# Fitting a minibinder to a chalcone isomerase domain protein

The surface covered by this binder has two kinds of chemistry. Strands and loops present a patch of hydrophobic side chains, and the neighbouring helices are rich in lysine and arginine. It belongs to a chalcone isomerase domain-containing protein from Alphaproteobacteria.

Target sequence: MVKFSLRVLTILILTFLGSNATAQTAMIEKFVPEAALVGEARFKVLLFPVYDASLYAPNGNYKKSGPLVLVLNYISDLKKDRIVSTTVKTFKRREMGSSSDIKNWRKIMGEHFSDVQKGDRIMIAFPDTQTVVFSTNGSDPTYVADERFSIAFRDLWLGENIRNKGFQNKLLGLK

The starting binder, with 77 residues and three helices: SKEEILKRLEALIDYFEENDDELFGDDDDEDKQKKKDEAVDALAEILAKLFIQAVAAGLVSEKITNRAIQYLLFMYQ

A model of the two together, with the target as the first chain:
């Protein structure tokens, strides 16, 4: 049975926290040059928080087709298959693509999404209009090269037909 | 009753979990897909009402909350 001194445990905790924070910051800047916060908003179902979203853009200036990063800090536990199914239904309700598009997008999301639990941090980067980049908790990113998906997926948060305009206004740094 | 509210809430959550592929899967027939989407919308509205009642009655755990909100997400996106 191995015993750790309090000093060793303290060093391990600080090293872990510092490494994780540094990796996430470096990853945001990799995909958005001069990344700065645009805005933050909490997404809720009824009264229950699901995640806090933070939007980053060059110099904090959002442009519709410009590079951006969304960071989702999850407050609730969600299963991958439920996130995928719910997003598909949202794509259909908001008329964001053809049936063929949405079938393809379901497959993409099934390949790149993971289960999330409280405290998980998901980075979603849109370095251009043709690419989506996913990273969970600073892991090695995965890439999607699909322009129609890239446009539709960013429009989930930033598109004109969003149901919760208050959430979107806060995310965009608007009043 | 409080016991009845929680039983109905859990049964509806179980139903969504047990029938996920049928409820949320794709159907090539556009008319069948529309009817299915309308049924899911109606069930989610019932789930939301039961969940609100259970919350107001102090009956829900974090686990039940996490299970329920997964089937309500699309209503808020």
């Amino acid at each position: 049975m191995v015993k750790f001194s309090l000093r060793v445990l303290t060093i391990l905790i600080l090293t872990f926290l510092g490494s994780n924070a540094t990796a996430q910051t470096a990853m945001i800047e990799k995909f958005v040059p001069e990344a700065a916060l645009v805005g933050e908003a909490r997404f809720k179902v009824l009264l229950f928080p699901v995640y806090d979203a933070s939007l980053y853009a060059p110099n904090g200036n959002y442009k519709k087709s410009g590079p951006l990063v969304l960071v989702l800090n999850y407050i609730s536990d969600l299963k991958k298959d439920r996130i995928v199914s719910t997003t598909v239904k949202t794509f259909k309700r908001r008329e964001m693509g053809s049936s063929s598009d949405i079938k393809n997008w379901r497959k993409i999301m099934g390949e790149h999404f993971s289960d999330v639990q409280k405290g998980d941090r998901i980075m979603i980067a849109f370095p251009d209009t043709q690419t989506v980049v996913f990273s969970t908790n600073g892991s090695d990113p995965t890439y999607v090269a699909d322009e129609r998906f890239s446009i539709a997926f960013r429009d989930l948060w930033l598109g004109e037909n969003i149901r919760n305009k208050g959430f979107q206004n806060k995310l965009l740094g608007l009043k | 009753s409080k016991e009845e509210i929680l039983k109905r809430l859990e049964a509806l959550i179980d139903y969504f979990e047990e029938n996920d592929d049928e409820l949320f899967g794709d159907d090539d027939d556009e008319d069948k897909q529309k009817k299915k989407d309308e049924a899911v919308d109606a069930l989610a509205e019932i789930l939301a009402k039961l969940f609100i009642q259970a919350v107001a009655a102090g009956l829900v755990s974090e686990k039940i909350t996490n299970r329920a909100i997964q089937y309500l997400l699309f209503m808020y996106q």

Every structure and binding outcome here is computed, and none is measured. Each mutant is built on and compared with the current lead, initially the starting design. Edits always refer to the binder, and target residues are marked as such.

## 1. Asp37Glu/Ile69Glu

Asp37 forms a salt bridge with target Lys89, and Ile69 rests against target Val45 and Leu78. The mutant is predicted to bind worse. Glu37 pairs with target Lys92 instead, while Glu69 trades target Leu78 for a hydrogen bond to target Ser76. Placing a carboxylate beside hydrophobic residues may cost more than that bond repays.

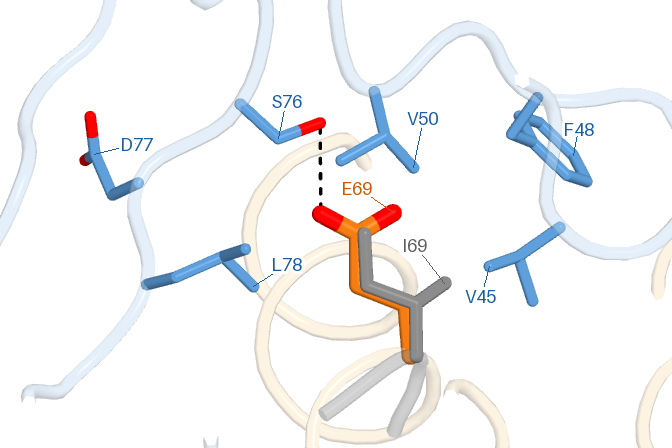
Ile69Glu near target Val45, Ser76 and Leu78, with the old side chain gray, the new one orange and target residues blue. In every panel, a dashed line is a polar contact in that particular model; a bond that most other predictions lack is treated as absent in the text.

## 2. Asp26Gln/Val40Asp/Phe51Tyr/Phe74His

Loop residue Asp26 pairs with target Arg106. Val40 and Phe74 touch target Lys89, and Phe51 covers target Leu46 and Phe48. These edits are predicted to be severely damaging. Asp40 gains a salt bridge to target Lys89, and Tyr51 and His74 keep their predecessors' partners, but Gln26 loses its ion pair. That loss and the greater polarity at 74 may both contribute.

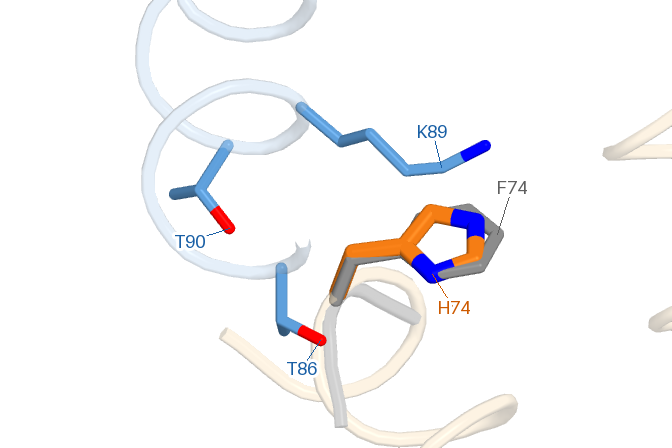
Phe74His beside target Thr86, Lys89 and Thr90.

## 3. Asp26Ser/Ile69Lys

Asp26 lies against target Lys103 and Arg106, while Ile69, in helix 3, meets the hydrophobic patch. Predicted binding is much worse. Ser26 only grazes its neighbours, and Lys69 touches target Val45 and Phe48 and hydrogen-bonds to target Ser76 and the Pro49 backbone. The likely costs are a lost salt bridge and a charge in nonpolar surroundings.

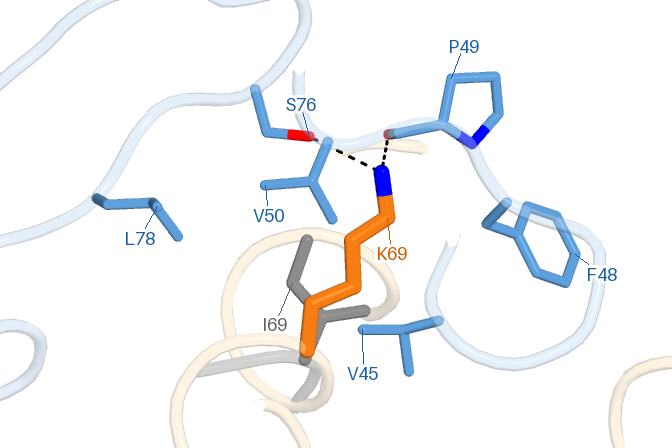
Ile69Lys among target Val45, Phe48, Pro49 and Ser76.

## 4. Asp20Asn/Ile69Phe/Tyr71Ser/Phe74Leu

Asp20 and Tyr71 engage target Arg82, Ile69 touches target Val45 and Leu78, and Phe74 meets target Thr86 and Lys89. This mutant is predicted to bind far worse. No reliable arrangement of the complex emerges, so contacts cannot explain the result.

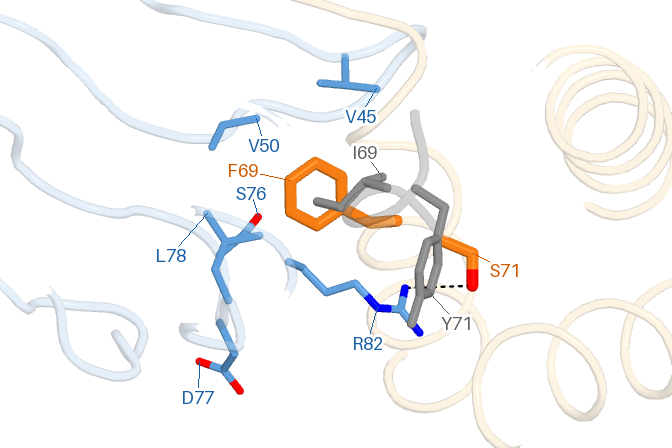
Ile69Phe/Tyr71Ser with target Val45, Leu78 and Arg82.

## 5. Val55Tyr/Asn66Lys/Ile69Trp/Gln70Tyr

Val55 touches target Phe48, Asn66 skims target Ser76 and Asp77, and Ile69 and Gln70 share target Leu78. The combination is predicted to be highly damaging. Trp69 spreads across the hydrophobic patch and Tyr70 retains most of glutamine's contacts, but Tyr55 shifts to target Leu47 and Lys66 finds no lasting partner. Unedited Leu72 leaves target Val45, suggesting that the added bulk disturbs the seating of helix 3.

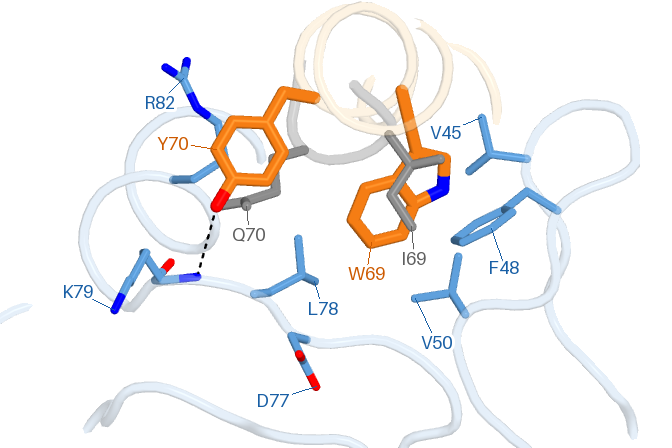
Ile69Trp/Gln70Tyr against target Val45, Phe48, Leu78 and Arg82.

## 6. Thr65Ile/Leu73Ile/Phe74Val/Gln77Phe

Along helix 3, Thr65 touches target Phe48, Leu73 meets target Val50, Leu78 and Thr86, and Phe74 meets target Thr86 and Lys89. Terminal Gln77 lies on target Phe43 and hydrogen-bonds to target Thr90. The mutant is predicted to bind better and becomes the current lead.

Phe77 gives up that hydrogen bond but reaches target Leu156 and Trp157. Ile73 exchanges target Val50 for target Phe43 and Val45, while Ile65 and Val74 keep the same partners. Greater burial of nonpolar surface is a plausible reason, although no edit can be credited alone.

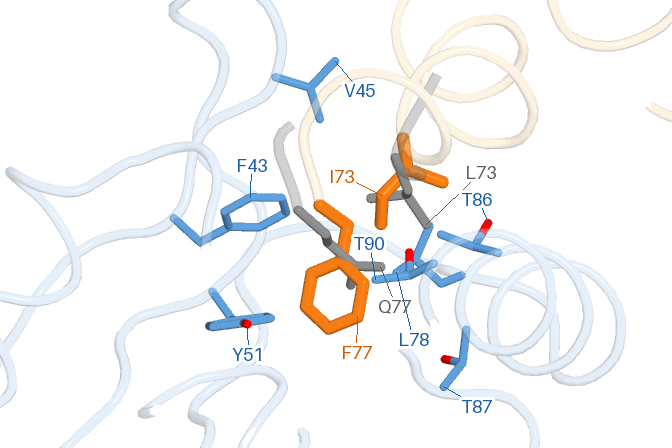
Leu73Ile/Gln77Phe among target Phe43, Val45, Thr86 and Thr90.

## 7. Asp26Asn/Gln33Lys/Ile73Leu/Val74Ser

Asp26 pairs with target Arg106, Gln33 brushes target Lys92, and Ile73 and Val74 both meet target Thr86. The edits are predicted to be damaging. Asn26 loses the salt bridge, and Lys33 brings a like charge near target Lys92. Leu73 returns to target Val50, leaving target Phe43 and Val45, and Ser74 leaves target Thr86. Both charge matching and packing probably suffer.

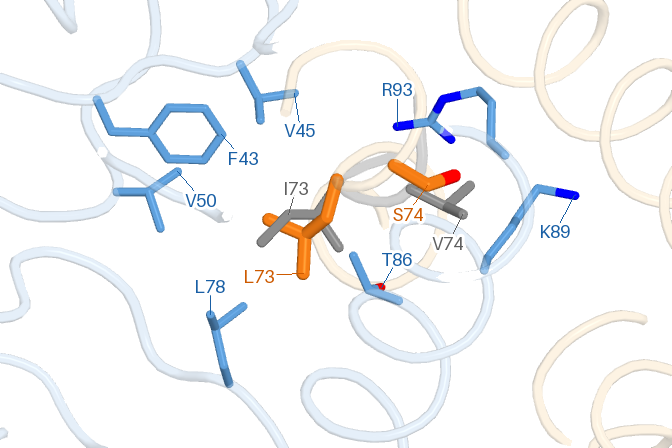
Ile73Leu/Val74Ser near target Phe43, Val50, Thr86 and Lys89.

## 8. Ile69Val/Ile73Val

Ile69 now only skims the hydrophobic patch, whereas Ile73 nestles among target Phe43, Val45, Leu78 and Thr86. Shortening both is predicted to be very damaging. Val69 touches target Val45, but Val73 loses target Val45 and Leu78, and binder Tyr76 leaves target Phe43. Valine at 73 may be too small to fill its site.

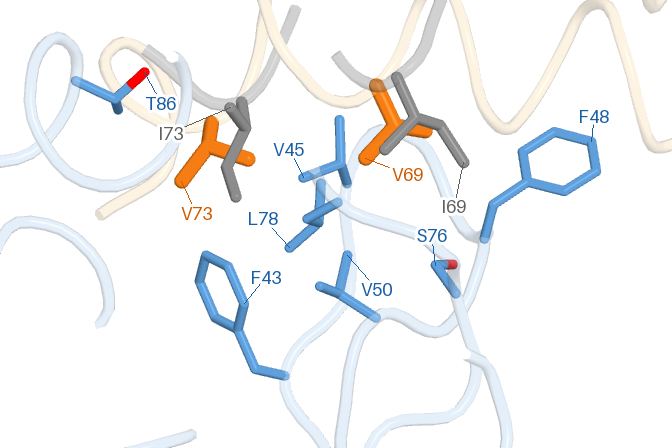
Ile69Val/Ile73Val facing target Phe43, Val45, Leu78 and Thr86.

## 9. Phe24Tyr/Phe51Trp/Ile65Lys/Ile73Phe

Phe24 lies on target Arg82 and Ser85, Phe51 and Ile65 share target Phe48, and Ile73 spans the target's strand and helix surfaces. The mutant is predicted to bind much worse. Trp51 and Lys65 keep their partners, but Tyr24 loses a backbone hydrogen bond to target Arg106, and Phe73 loses target Val45 and Leu78. A ring may fit poorly at 73, and charge may be unwelcome at 65.

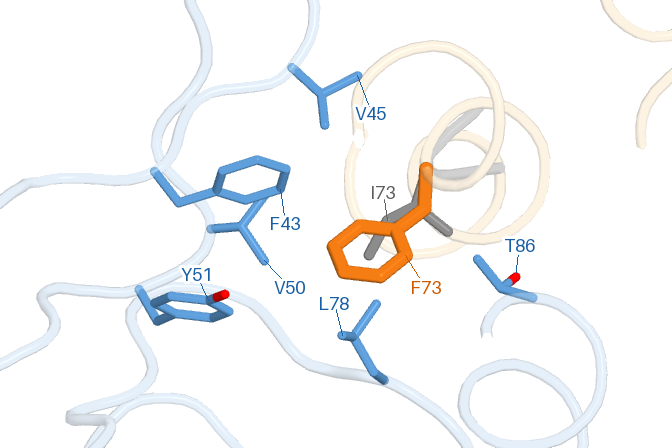
Ile73Phe with target Phe43, Val45, Val50 and Leu78.

## 10. Val55Asp/Ile69Met

Val55, in helix 2, leans on target Phe48, and Ile69 sits loosely over the same patch. Weaker binding is predicted. Met69 reaches target Val45 and Val50, while Asp55 stays against target Phe48. Stripping water from an acid beside an aromatic ring may outweigh any added packing.

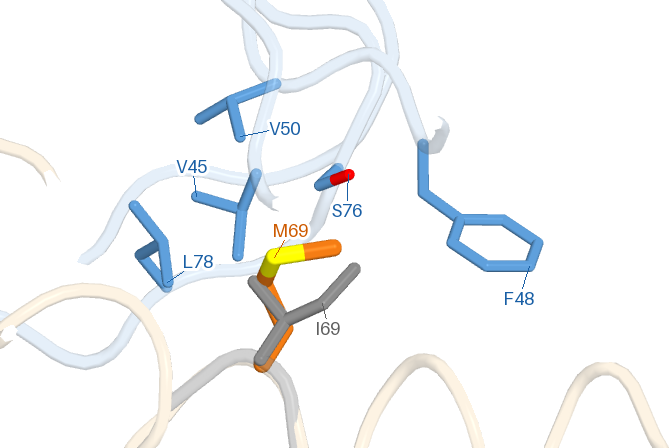
Ile69Met near target Val45, Phe48 and Val50.

## 11. Phe24Lys/Ile52Leu/Tyr76Trp/Phe77His

Phe24 touches target Arg82 and Ser85, Ile52 and Tyr76 share target Leu46, and Phe77 reaches target Leu156 and Trp157. The set is predicted to be strongly damaging. Lys24 pairs with target Asp81, and Leu52 keeps its contact. Trp76 takes over target Leu156 and Trp157, while His77 hydrogen-bonds to target Tyr51. This rearranged terminus probably covers the hydrophobic patch less well.

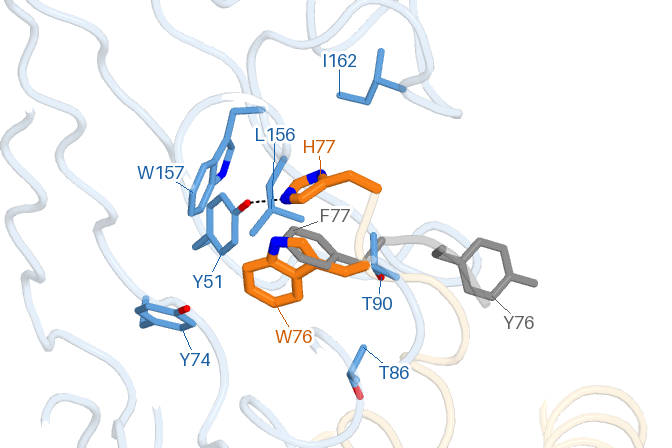
Tyr76Trp/Phe77His among target Tyr51, Thr90, Leu156 and Trp157.

## 12. Asn66Gln/Met75Tyr

Asn66 has no lasting partner, and Met75 offers only a backbone hydrogen bond to target Arg163. The pair is predicted to be advantageous, and this mutant becomes the current lead.

Gln66 merely brushes target Asp77, but Tyr75 lies against target Lys89 and Arg93, and binder Asp41 gains a salt bridge to that arginine. Aromatic rings pack well along long basic side chains, making Tyr75 a plausible contributor, though the edits are not tested separately.

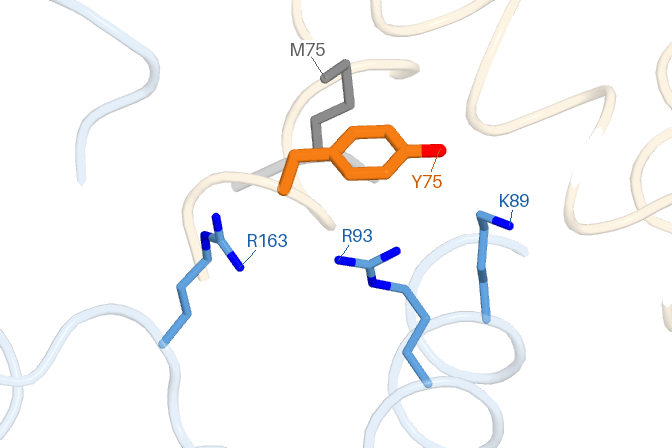
Met75Tyr beside target Lys89, Arg93 and Arg163.

## 13. Asp20Trp/Asp28Tyr

Asp20, in helix 1, forms a salt bridge with target Arg82, as loop residue Asp28 does with target Lys103. The mutant is predicted to bind far worse. Trp20 rests on target Arg82 and Ser85, while Tyr28 makes no stable contact. Aromatic packing apparently cannot replace these ion pairs.

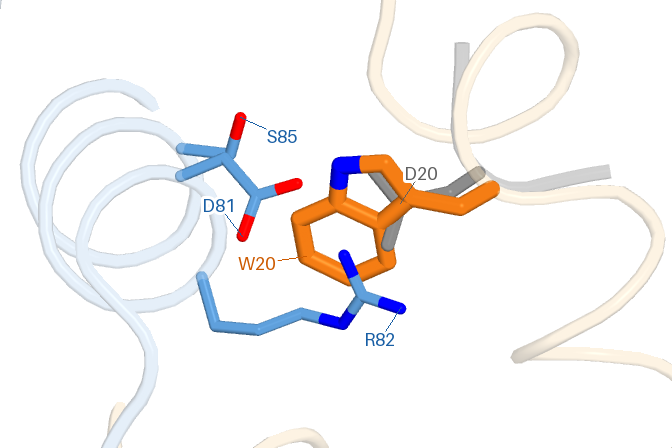
Asp20Trp near target Asp81, Arg82 and Ser85.

## 14. Asp28Glu/Phe77Ala

Asp28 pairs with target Lys103, and Phe77 sits among target Phe43, Leu156 and Trp157. Predicted binding falls sharply. Ala77 makes only a backbone hydrogen bond to target Arg93, and Glu28 loses the salt bridge despite keeping its charge. The vacated hydrophobic site is a likely cost, perhaps compounded by the loop edit.

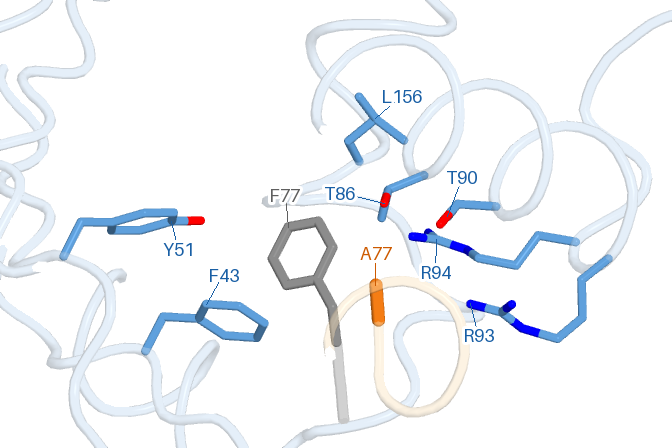
Phe77Ala with target Phe43, Thr90, Arg93 and Leu156.

## 15. Phe24Trp/Asp41Tyr/Gln70Val/Val74Thr

Phe24 and Val74 lie along the target's basic helix, Asp41 pairs with target Lys89 and Arg93, and Gln70 hydrogen-bonds to the backbone of target Lys79. These edits are predicted to be severely damaging. Trp24 shifts toward target Lys89, Thr74 loses valine's packing, and Tyr41 replaces salt bridges with hydrogen bonding and packing. Val70 has no amide for the bond to target Lys79. Lost polar pairings probably explain part of the decline.

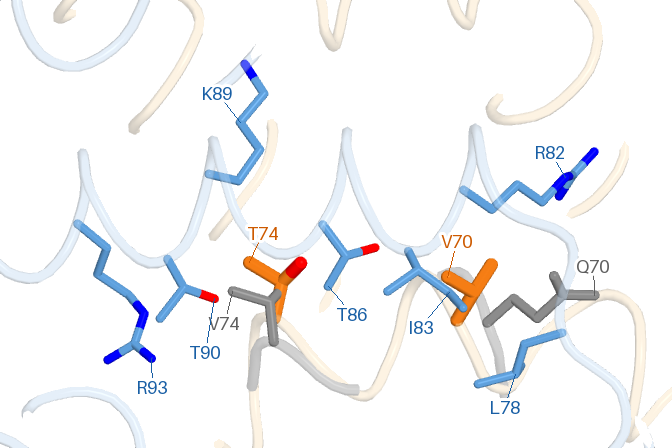
Gln70Val/Val74Thr along target Leu78, Arg82, Thr86 and Lys89.

## 16. Val40Glu/Ile65Leu

Val40 just reaches target Lys89, and Ile65 touches target Phe48. The mutant is predicted to bind worse. Glu40 adds a salt bridge to target Lys89 and Leu65 keeps its partner, so the local contacts do not explain the result. Packing lost elsewhere, at binder Phe24, Asp26 and Leu72, may matter more.

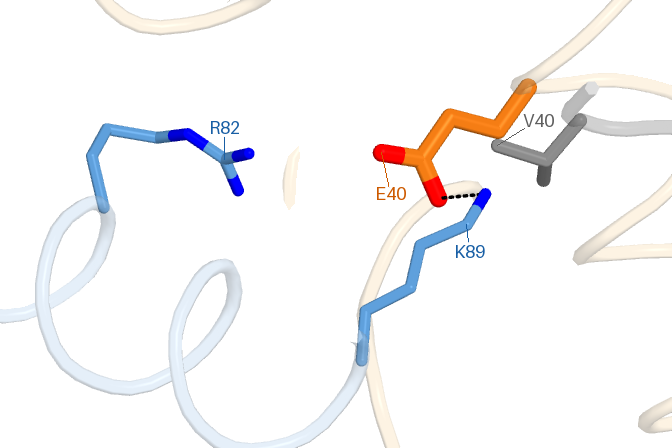
Val40Glu with target Arg82 and Lys89.

## 17. Asp28Tyr/Gln66Tyr/Tyr75Thr/Phe77Glu

Asp28 pairs with target Lys103, Gln66 grazes target Asp77, Tyr75 lies on target Lys89 and Arg93, and Phe77 occupies its hydrophobic site. Much worse binding is predicted. Tyr66 settles against target Asp77, but Tyr28 disengages and Thr75 makes only a backbone bond. Glu77 forms salt bridges with target Arg93 and Arg163, which seem a poor exchange for the lost aromatic packing.

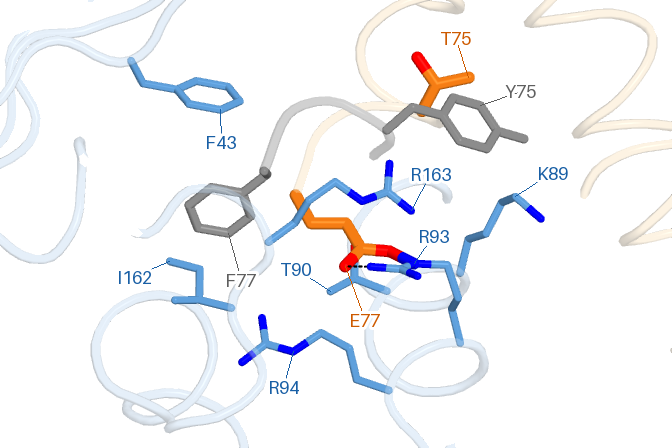
Tyr75Thr/Phe77Glu among target Phe43, Lys89, Arg93 and Arg163.

## 18. Asp41Trp/Ile65Phe

Asp41, in helix 2, bridges target Lys89 and Arg93, and Ile65 rests on target Phe48. The edits are predicted to be highly damaging. Phe65 still meets target Phe48, but Trp41 holds no lasting contact. Losing the acid's salt bridges is a likely cause, although extra bulk at 65 could contribute.

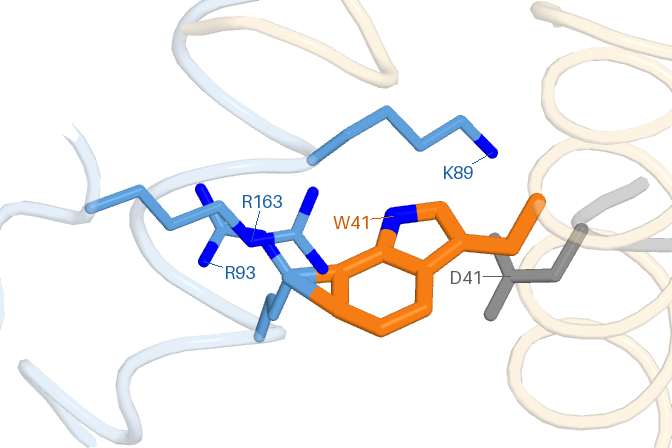
Asp41Trp near target Lys89, Arg93 and Arg163.

## The resulting design

Mutant 12 is the best design overall and is predicted to bind better than the start, with a confidently modelled interface. It carries Thr65Ile/Asn66Gln/Leu73Ile/Phe74Val/Met75Tyr/Gln77Phe.

Final sequence: SKEEILKRLEALIDYFEENDDELFGDDDDEDKQKKKDEAVDALAEILAKLFIQAVAAGLVSEKIIQRAIQYLIVYYF

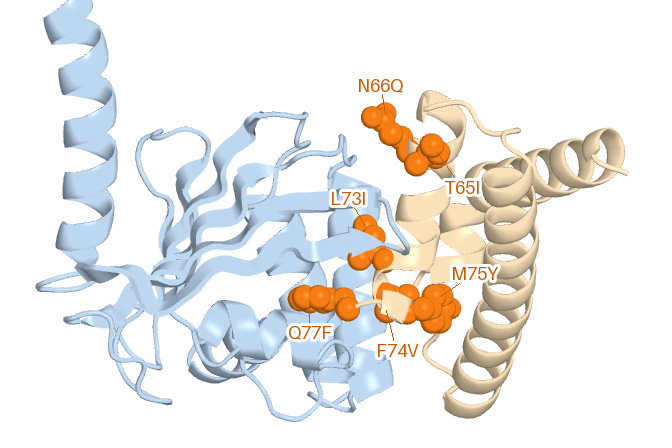
The final complex, with the target pale blue, the binder pale orange and side chains that differ from the start as orange spheres.

## What this target wants from a binder

Because every mutant combines edits, preferences at single positions are inferences. The predictions favor a closely fitted hydrophobic face on helix 3 and the terminus: isoleucine at 73 against target Phe43, Val45 and Leu78, and phenylalanine at 77 against target Phe43, Leu156 and Trp157. Nonpolar binder residues at 51, 52, 55, 65, 69 and 72, together with Tyr76, cover the rest of the patch.

On the basic surface, the predictions favor aspartates at binder positions 20, 26, 28 and 41, facing target Arg82, Arg106, Lys103 and the Lys89–Arg93 pair, respectively. Binder Phe24, Val74 and Tyr75 supply packing there, and Gln70 hydrogen-bonds to the target backbone.

They disfavor removing those acids, placing charge at 55, 65 or 69, shrinking or enlarging Ile73, and making residue 77 small or polar. A new salt bridge or a larger ring is not expected to help if it unsettles the contacts already in place.